How can one small protein complement a surface that is both greasy and charged? This site on the heat-shock protein Hsp90 from Bacillota, whose sequence here may be a single domain, mixes aromatic rings with acidic and basic side chains across helices and loops. A binder must cover the rings without stripping water from charges it cannot pair.

Target sequence: MAVIDSVKELVAAPSVCPEAKEAGEKYLAAVGTDEQKKAAEMLVTELEEDVLTLDQNIEFFGSPAAAQKFGKEAAEGYLAHFKEAKAAGEKWCDCPACAAGKAVLDHKEEL

The starting binder is a 125-residue nanobody: EVQLVESGGGVVQPGGSLRLSCAASGFTSIFAILYWYRQAAGIERELIASIVYSGVTNYVDSVKGRFTISRDNSENTMYLQMNSLRAEDTGLYYCAKDEFYISPGRGGYYDESYWGQGTLVTVSS

Folding the sequences together gives this model.
Amino acid sequence: MAVIDSVKELVAAPSVCPEAKEAGEKYLAAVGTDEQKKAAEMLVTELEEDVLTLDQNIEFFGSPAAAQKFGKEAAEGYLAHFKEAKAAGEKWCDCPACAAGKAVLDHKEEL
Amino acid sequence: EVQLVESGGGVVQPGGSLRLSCAASGFTSIFAILYWYRQAAGIERELIASIVYSGVTNYVDSVKGRFTISRDNSENTMYLQMNSLRAEDTGLYYCAKDEFYISPGRGGYYDESYWGQGTLVTVSS
Repeated sequence: MAVIDSVKELVAAPSVCPEAKEAGEKYLAAVGTDEQKKAAEMLVTELEEDVLTLDQNIEFFGSPAAAQKFGKEAAEGYLAHFKEAKAAGEKWCDCPACAAGKAVLDHKEEL
Repeated sequence: EVQLVESGGGVVQPGGSLRLSCAASGFTSIFAILYWYRQAAGIERELIASIVYSGVTNYVDSVKGRFTISRDNSENTMYLQMNSLRAEDTGLYYCAKDEFYISPGRGGYYDESYWGQGTLVTVSS
């Protein structure tokens, strides 16, 4: 899959945060211009802040904020899920935005 | 674009059963909370059931033991099995989804809500 397709998937992902969506849109608008490289650098910086690892998910869902938002039982269920995924050797969150963002980061030299 | 489409509504006698479906376009994240709401005439829309990715459910007391929410993650579809229906269950049934965005670099999280158009359930003798 071409990296530009991954940026399009990121922008369209229902779970994408507004900052990542904006950065992706700016990159797509800059393709083929002398602004492309700068837009790519901005996108990479944003995604490095937003793409979740399983360790980050474990930290959040083990926190009081997650229990307050989802309820204790549901938060504990998410926490157990991410710990199982980590024990199985996974490192990254697989939601659509994280998957697309990870794909962009994996091929950032092509941006 | 995200769309939620309900189906399965209809007319049924008291004591009967219906199964509602909610099909979502696109991928529903593992952070989403899925809901069923209903709205009877002259009443505000009422949350009746919720389910998270792990399968944890919550119900309002008026439907506990009669309604079962479930989800099929491979089909991106949510269901509401309604048994022992009563006249008071008559109304427009909506599915809804809250997508959550976790952004550790921005110190928080955000959500966005999506709603279906509703499917009518009429319980009458």

All structures and outcomes here come from computation, and none has been measured. Residues are numbered sequentially along each chain, not by an antibody scheme, and belong to the binder unless called the target's. Each trial is compared with the parent sequence, the best design so far.

Trial 1. Does the variant with S29T and I30R, in the first binding loop (CDR1), bind more tightly than the parent sequence?

Prediction: No, less tightly. In the parent, S29 grazes target S15 and I30 makes a backbone hydrogen bond to target Y78. The variant cannot be placed reliably, so its contacts offer no explanation.

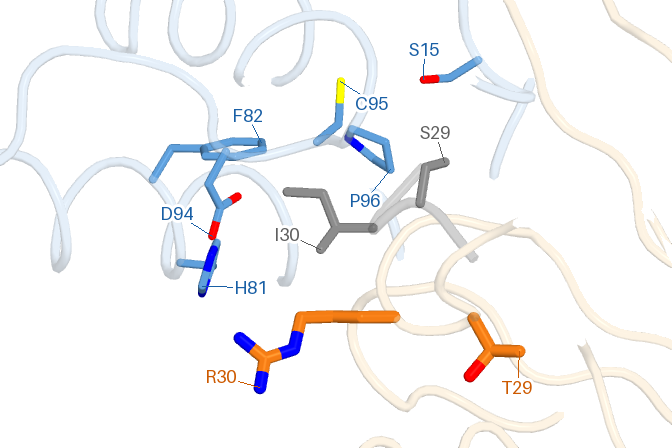
S29T and I30R overlaid on the parent's pose near target S15, F82 and D94, with old side chains gray, new ones orange and target residues blue. These views use one predicted model apiece and draw its polar contacts as dashes; a bond that most other predictions lack is treated as absent in the text.

Trial 2. Do S54F in CDR2 and F100V in CDR3 cost us anything in binding?

Prediction: No, the design gains binding. S54 has no steady partner, whereas F54 rests against target Y78 and H81. V100 keeps target F70 but gives up target K69. A new ring covering exposed helical rings plausibly supplies the gain, though neither substitution is tested alone. Both carry forward.

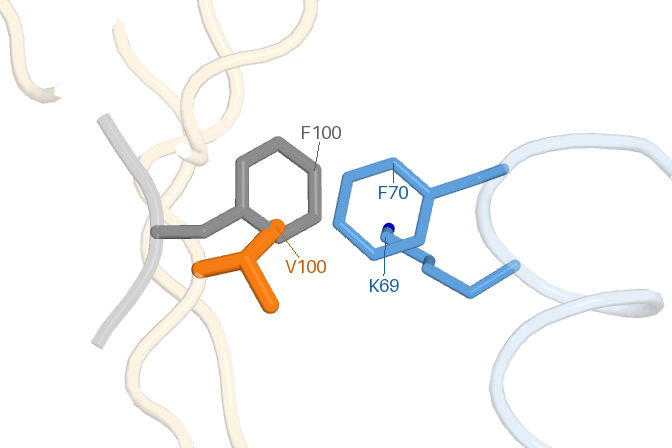
F100V beside target K69 and F70.

Trial 3. Do F54R, V56Y and S103K make the association less stable?

Prediction: No, stability is about the same. R54 retains both ring partners and hydrogen-bonds to target H81, while Y56 adds target G77 to E73 and A74. In CDR3, K103 forms salt bridges with target E46 and D50. The extra contacts bring no net benefit, and the parent stays.

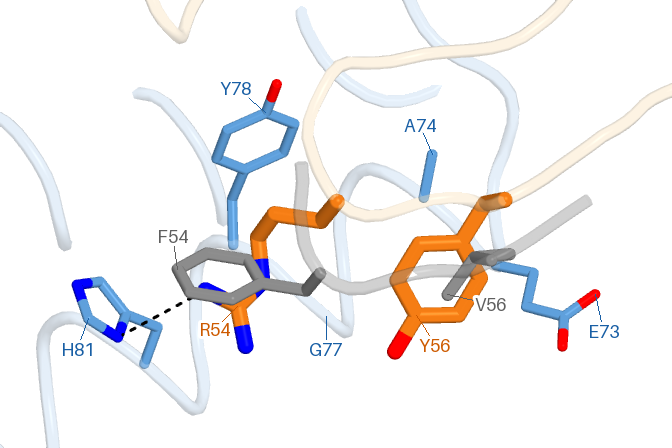
F54R and V56Y with target E73, A74, G77, Y78 and H81.

Trial 4. Are I33Y, F54N and G108D tolerated without loss of affinity?

Prediction: No, much affinity is lost, and no dependable pose emerges. In the parent, I33 lies against target K69 and F70, F54 covers its two rings, and G108 skims target F60. More polar groups may suit these patches poorly.

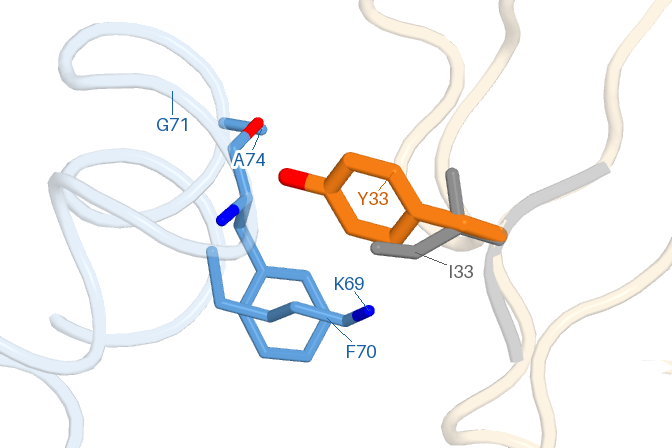
I33Y overlaid on the parent's pose near target K69, F70 and A74.

Trial 5. Does the Y53F, D111E variant bind more tightly than the parent sequence?

Prediction: No, just as tightly. Position 53 only brushes target Y78, with or without its hydroxyl, and the longer acid at 111 still pairs with target K69. Neither substitution is kept.

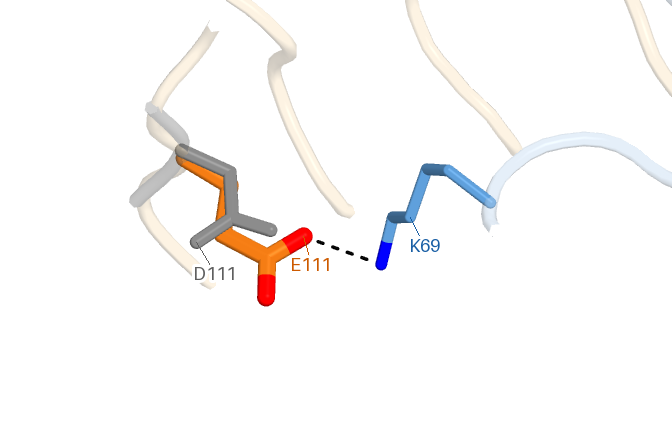
D111E beside target K69.

Trial 6. Do F31V, V100M and R106H cost us any binding?

Prediction: Yes, binding weakens. V31 still meets target F61, Y78 and F82 but no longer reaches target C93, and M100 keeps target F70. Histidine, shorter than arginine and mostly neutral, drops the salt bridge from 106 to target E46. Either lost contact could matter.

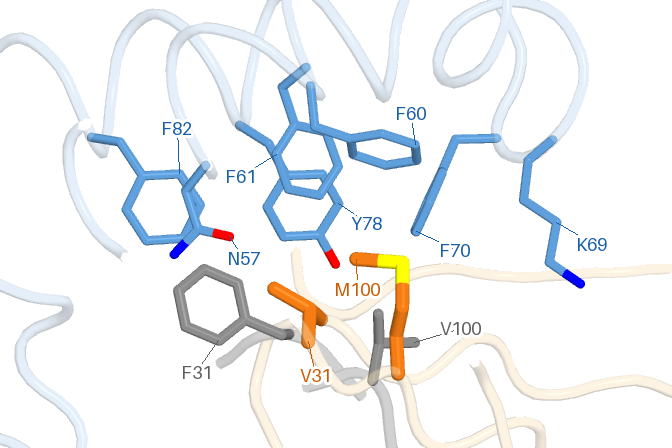
F31V and V100M among target F61, F70, Y78 and F82.

Trial 7. Do E99R and S103F, both in CDR3, destabilize the association?

Prediction: Yes, it becomes far less stable. E99 and S103 sit at the fringe, near target S15 and E49 respectively. A bulky ring may be unwelcome beside the target's acids, but without a trustworthy pose that remains a guess.

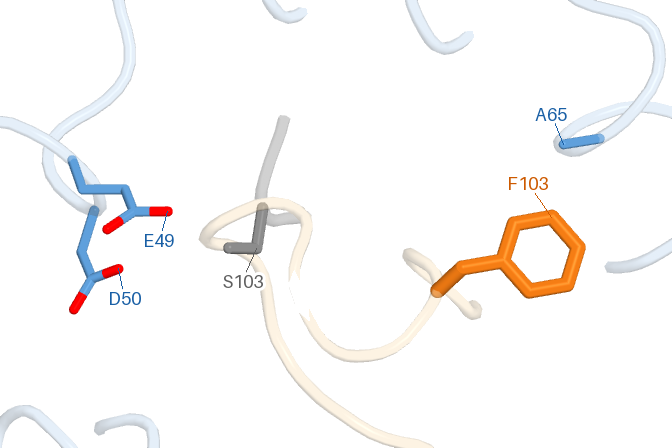
S103F overlaid on the parent's pose near target E49 and D50.

Trial 8. Are F27R and G105N tolerated without loss of affinity?

Prediction: Yes, and affinity even improves. F27 touches target P14, S15 and P96, of which R27 keeps only the first, and N105 hardly engages target E49, like the glycine before it. R106 gains a salt bridge to target E19, so the benefit may be indirect. Both substitutions join the parent sequence.

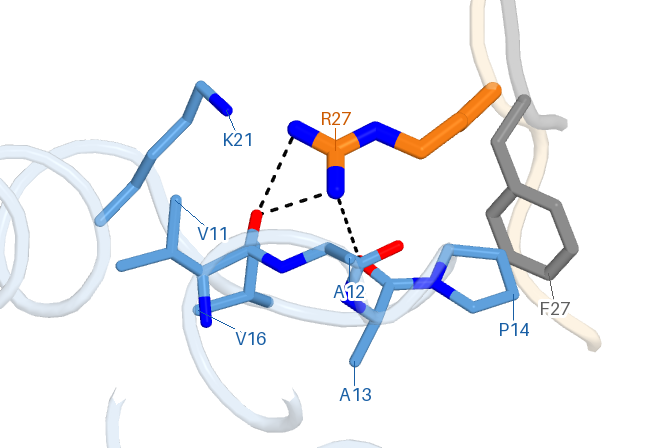
F27R near target P14 and V16, with the earlier binder superimposed.

Trial 9. Does the S29N, I30V, Y109R variant bind more tightly than its parent?

Prediction: No, far less tightly. The parent uses these positions to touch target S15, hydrogen-bond to target Y78 and cover target F60 and K69. Arginine might be repelled by that lysine, although the variant's placement is too uncertain to tell.

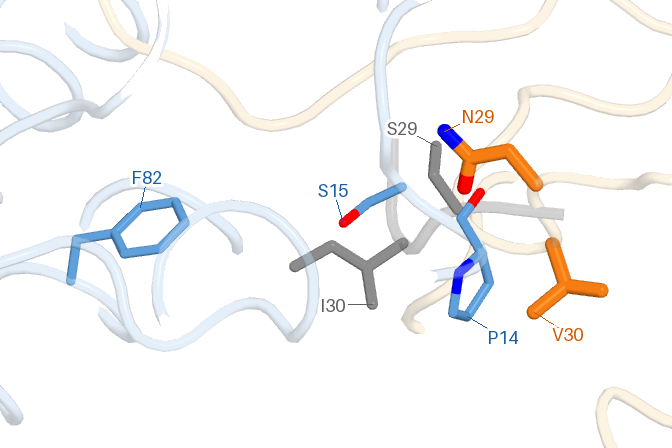
S29N and I30V overlaid on the parent's pose near target P14, S15 and F82.

Trial 10. Is there a binding cost to F54I and Y109F?

Prediction: Yes, some binding is lost. I54 keeps target Y78 but trades target H81 for G77. F109 holds the tyrosine's partners and adds target A65. The lost reach at 54 is a reasonable suspect, though the missing hydroxyl at 109 may also count.

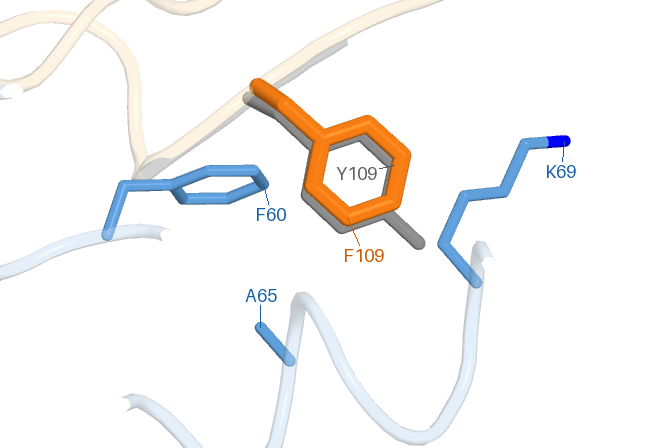
Y109F with target F60, A65 and K69.

Trial 11. Do T28V and S29Y make the complex less stable?

Prediction: Yes, stability falls. Position 28 stays peripheral, and Y29 meets target S15 as serine does. Elsewhere, R27 gains a hydrogen bond to the backbone of target V16, while R106 loses its bridge to target E19. The substituted residues' own contacts do not explain the decline.

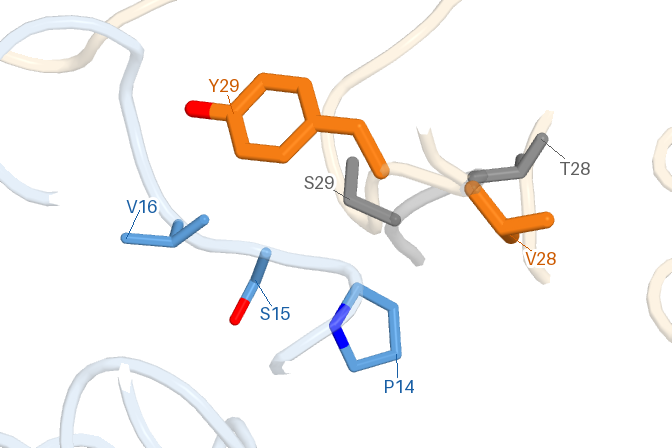
T28V and S29Y beside target P14, S15 and V16.

Trial 12. Can the binder take S29L and R106H without losing affinity?

Prediction: No, affinity drops sharply, and no convincing pose is found. The parent's S29 fits against target S15, and R106 pairs with target E19 and E46. Histidine would probably replace that charge poorly, consistent with trial 6, but leucine may share the blame.

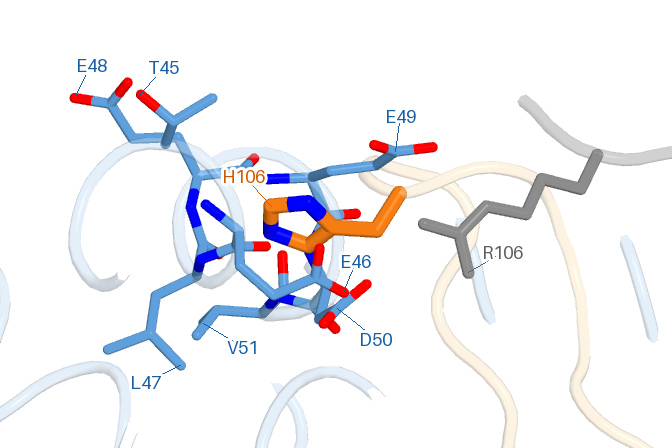
R106H overlaid on the parent's pose near target E46, E49 and D50.

Trial 13. Does the F54W, Y101N variant hold the target more tightly?

Prediction: No, less tightly. W54 preserves the contacts with target Y78 and H81. Y101 in CDR3 spreads across target V16, C17 and P18, whereas the small, polar N101 scarcely reaches that stretch, making it the likelier cause.

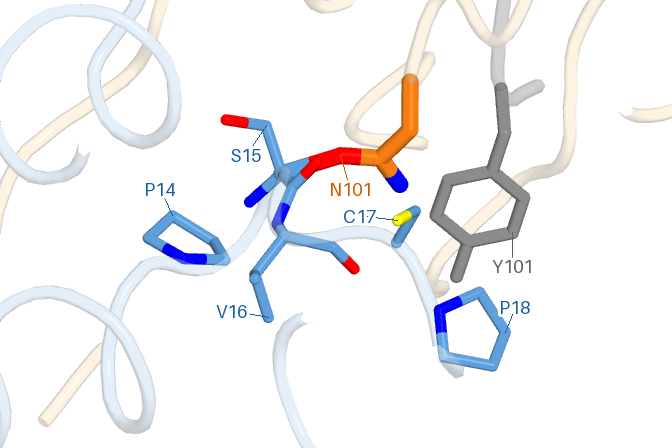
Y101N beside target V16, C17 and P18.

Trial 14. Do R27F, I33V and V56F cost us anything in binding?

Prediction: Yes, binding declines. F27 adds target S15 and F56 adds target G77, while the shorter V33 keeps target F70 but loses target K69. Gains at the rim may not repay looser packing at 33.

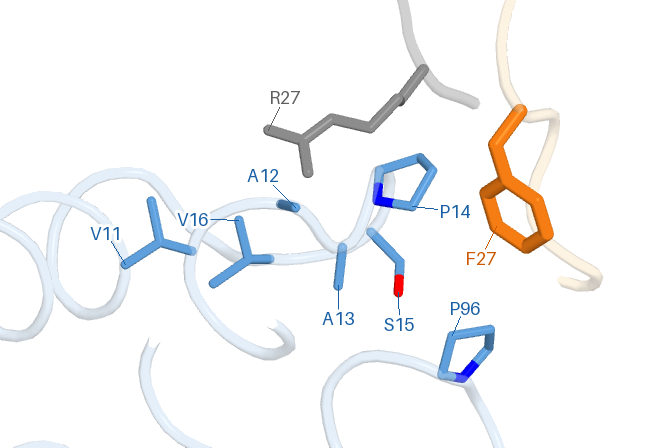
R27F near target P14, S15 and P96.

Trial 15. Do I33L, Y101H and P104A make the association less stable?

Prediction: Yes, it loosens. L33 retains isoleucine's partners, but H101 holds only target C17. A104 exchanges proline's packing against target L52 and Q56 for a backbone hydrogen bond to the latter, and R106 loses its bridge to target E19. Less coverage and a floppier CDR3 could both contribute.

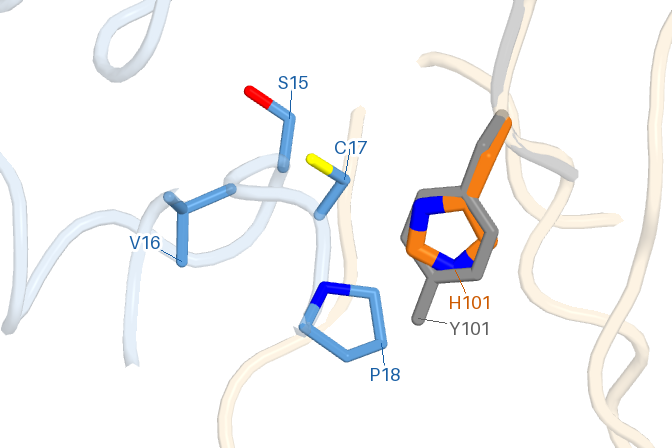
Y101H with target V16, C17 and P18.

Trial 16. Are F31W, F54L and I102M tolerated without loss of affinity?

Prediction: No, the loss is large. W31 extends to target C93 and C95, and M102 adds target F70 to L52, F60 and F61, while L54 loses target H81. Touching more residues need not mean fitting better: tryptophan may crowd the site, and flexible methionine may be costly to immobilize.

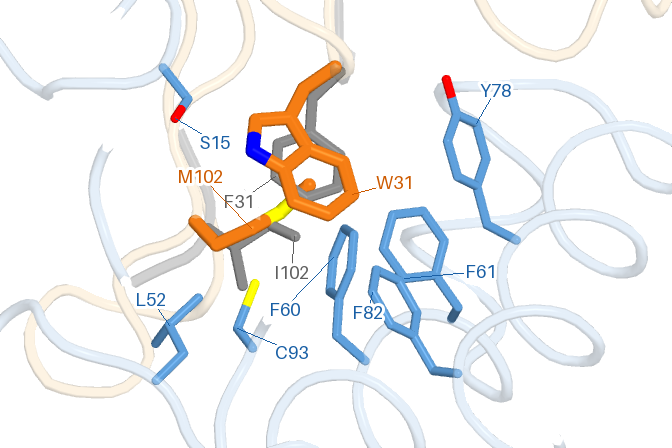
F31W and I102M among target L52, F60, F61, Y78 and F82.

Trial 17. Does the R27F, T28D, S103K variant bind more tightly than the parent sequence?

Prediction: Yes, more tightly. F27 keeps target P14, which position 28 still only grazes. K103 replaces an unengaged serine and bridges to target E19, E46 and D50, while R106 releases target E19. Lysine suits this acidic cluster, yet trial 3 includes it without a net gain, so context probably matters. All three substitutions carry forward.

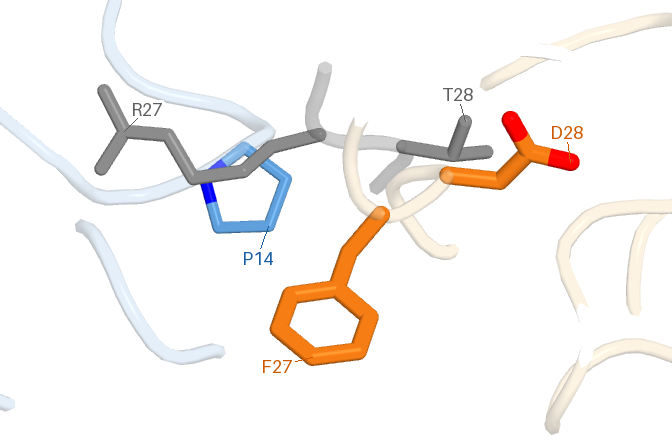
R27F and T28D near target P14, with the earlier binder superimposed.

Trial 18. Do F31K and I33W cost us any binding?

Prediction: No cost; binding holds, but the pose shifts. K31 leaves the aromatic cluster for target P14 and P96, while W33 meets target F61, F70 and Y78, perhaps standing in for F31. Y53 gains a hydrogen bond to target D94, and I30 loses its bond to target Y78. The parent stays.

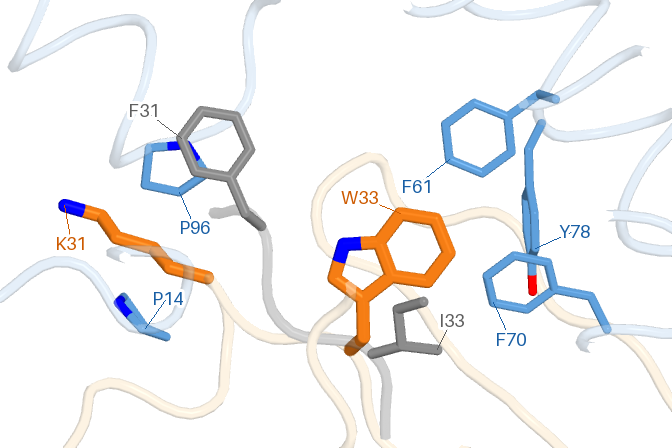
F31K and I33W near target P14, F61, F70, Y78 and P96, with the earlier binder superimposed.

The best design is the variant from trial 17, which differs from the start by T28D, S54F, F100V, S103K and G105N. It is predicted to bind far better than the start, with moderate confidence in the modelled interface.

Final sequence: EVQLVESGGGVVQPGGSLRLSCAASGFDSIFAILYWYRQAAGIERELIASIVYFGVTNYVDSVKGRFTISRDNSENTMYLQMNSLRAEDTGLYYCAKDEVYIKPNRGGYYDESYWGQGTLVTVSS

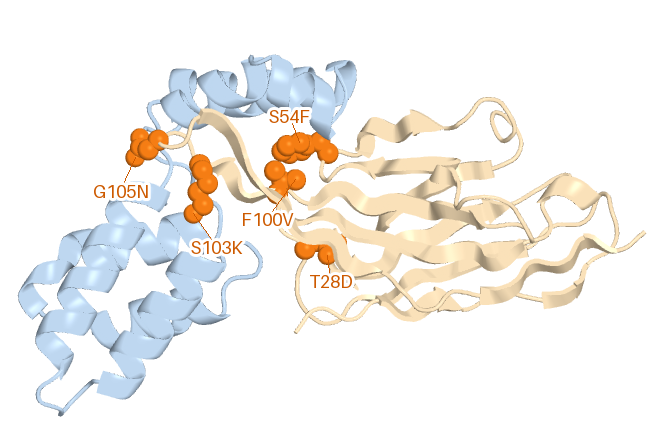
The whole final complex, with the target pale blue, the binder pale orange and side chains that differ from the start as orange spheres.

The predictions favor a hydrophobic center with paired charges around it. F31 and I102 cover the patch formed by target L52, F60, F61, Y78 and F82, while the aliphatic I33 and V100 meet target K69 and F70. Aromatic rings suit 54, against target Y78 and H81, 101, against target C17 and P18, and 109, against target F60. Positive side chains at 103 and 106 answer the target's acidic cluster, and acids at 98 and 111 pair with target K69.

They disfavor replacing S29, I30 or P104, shrinking Y101, removing the charge at 106, or putting a branched aliphatic residue at 54. Every trial combines substitutions, so each of these preferences is an inference.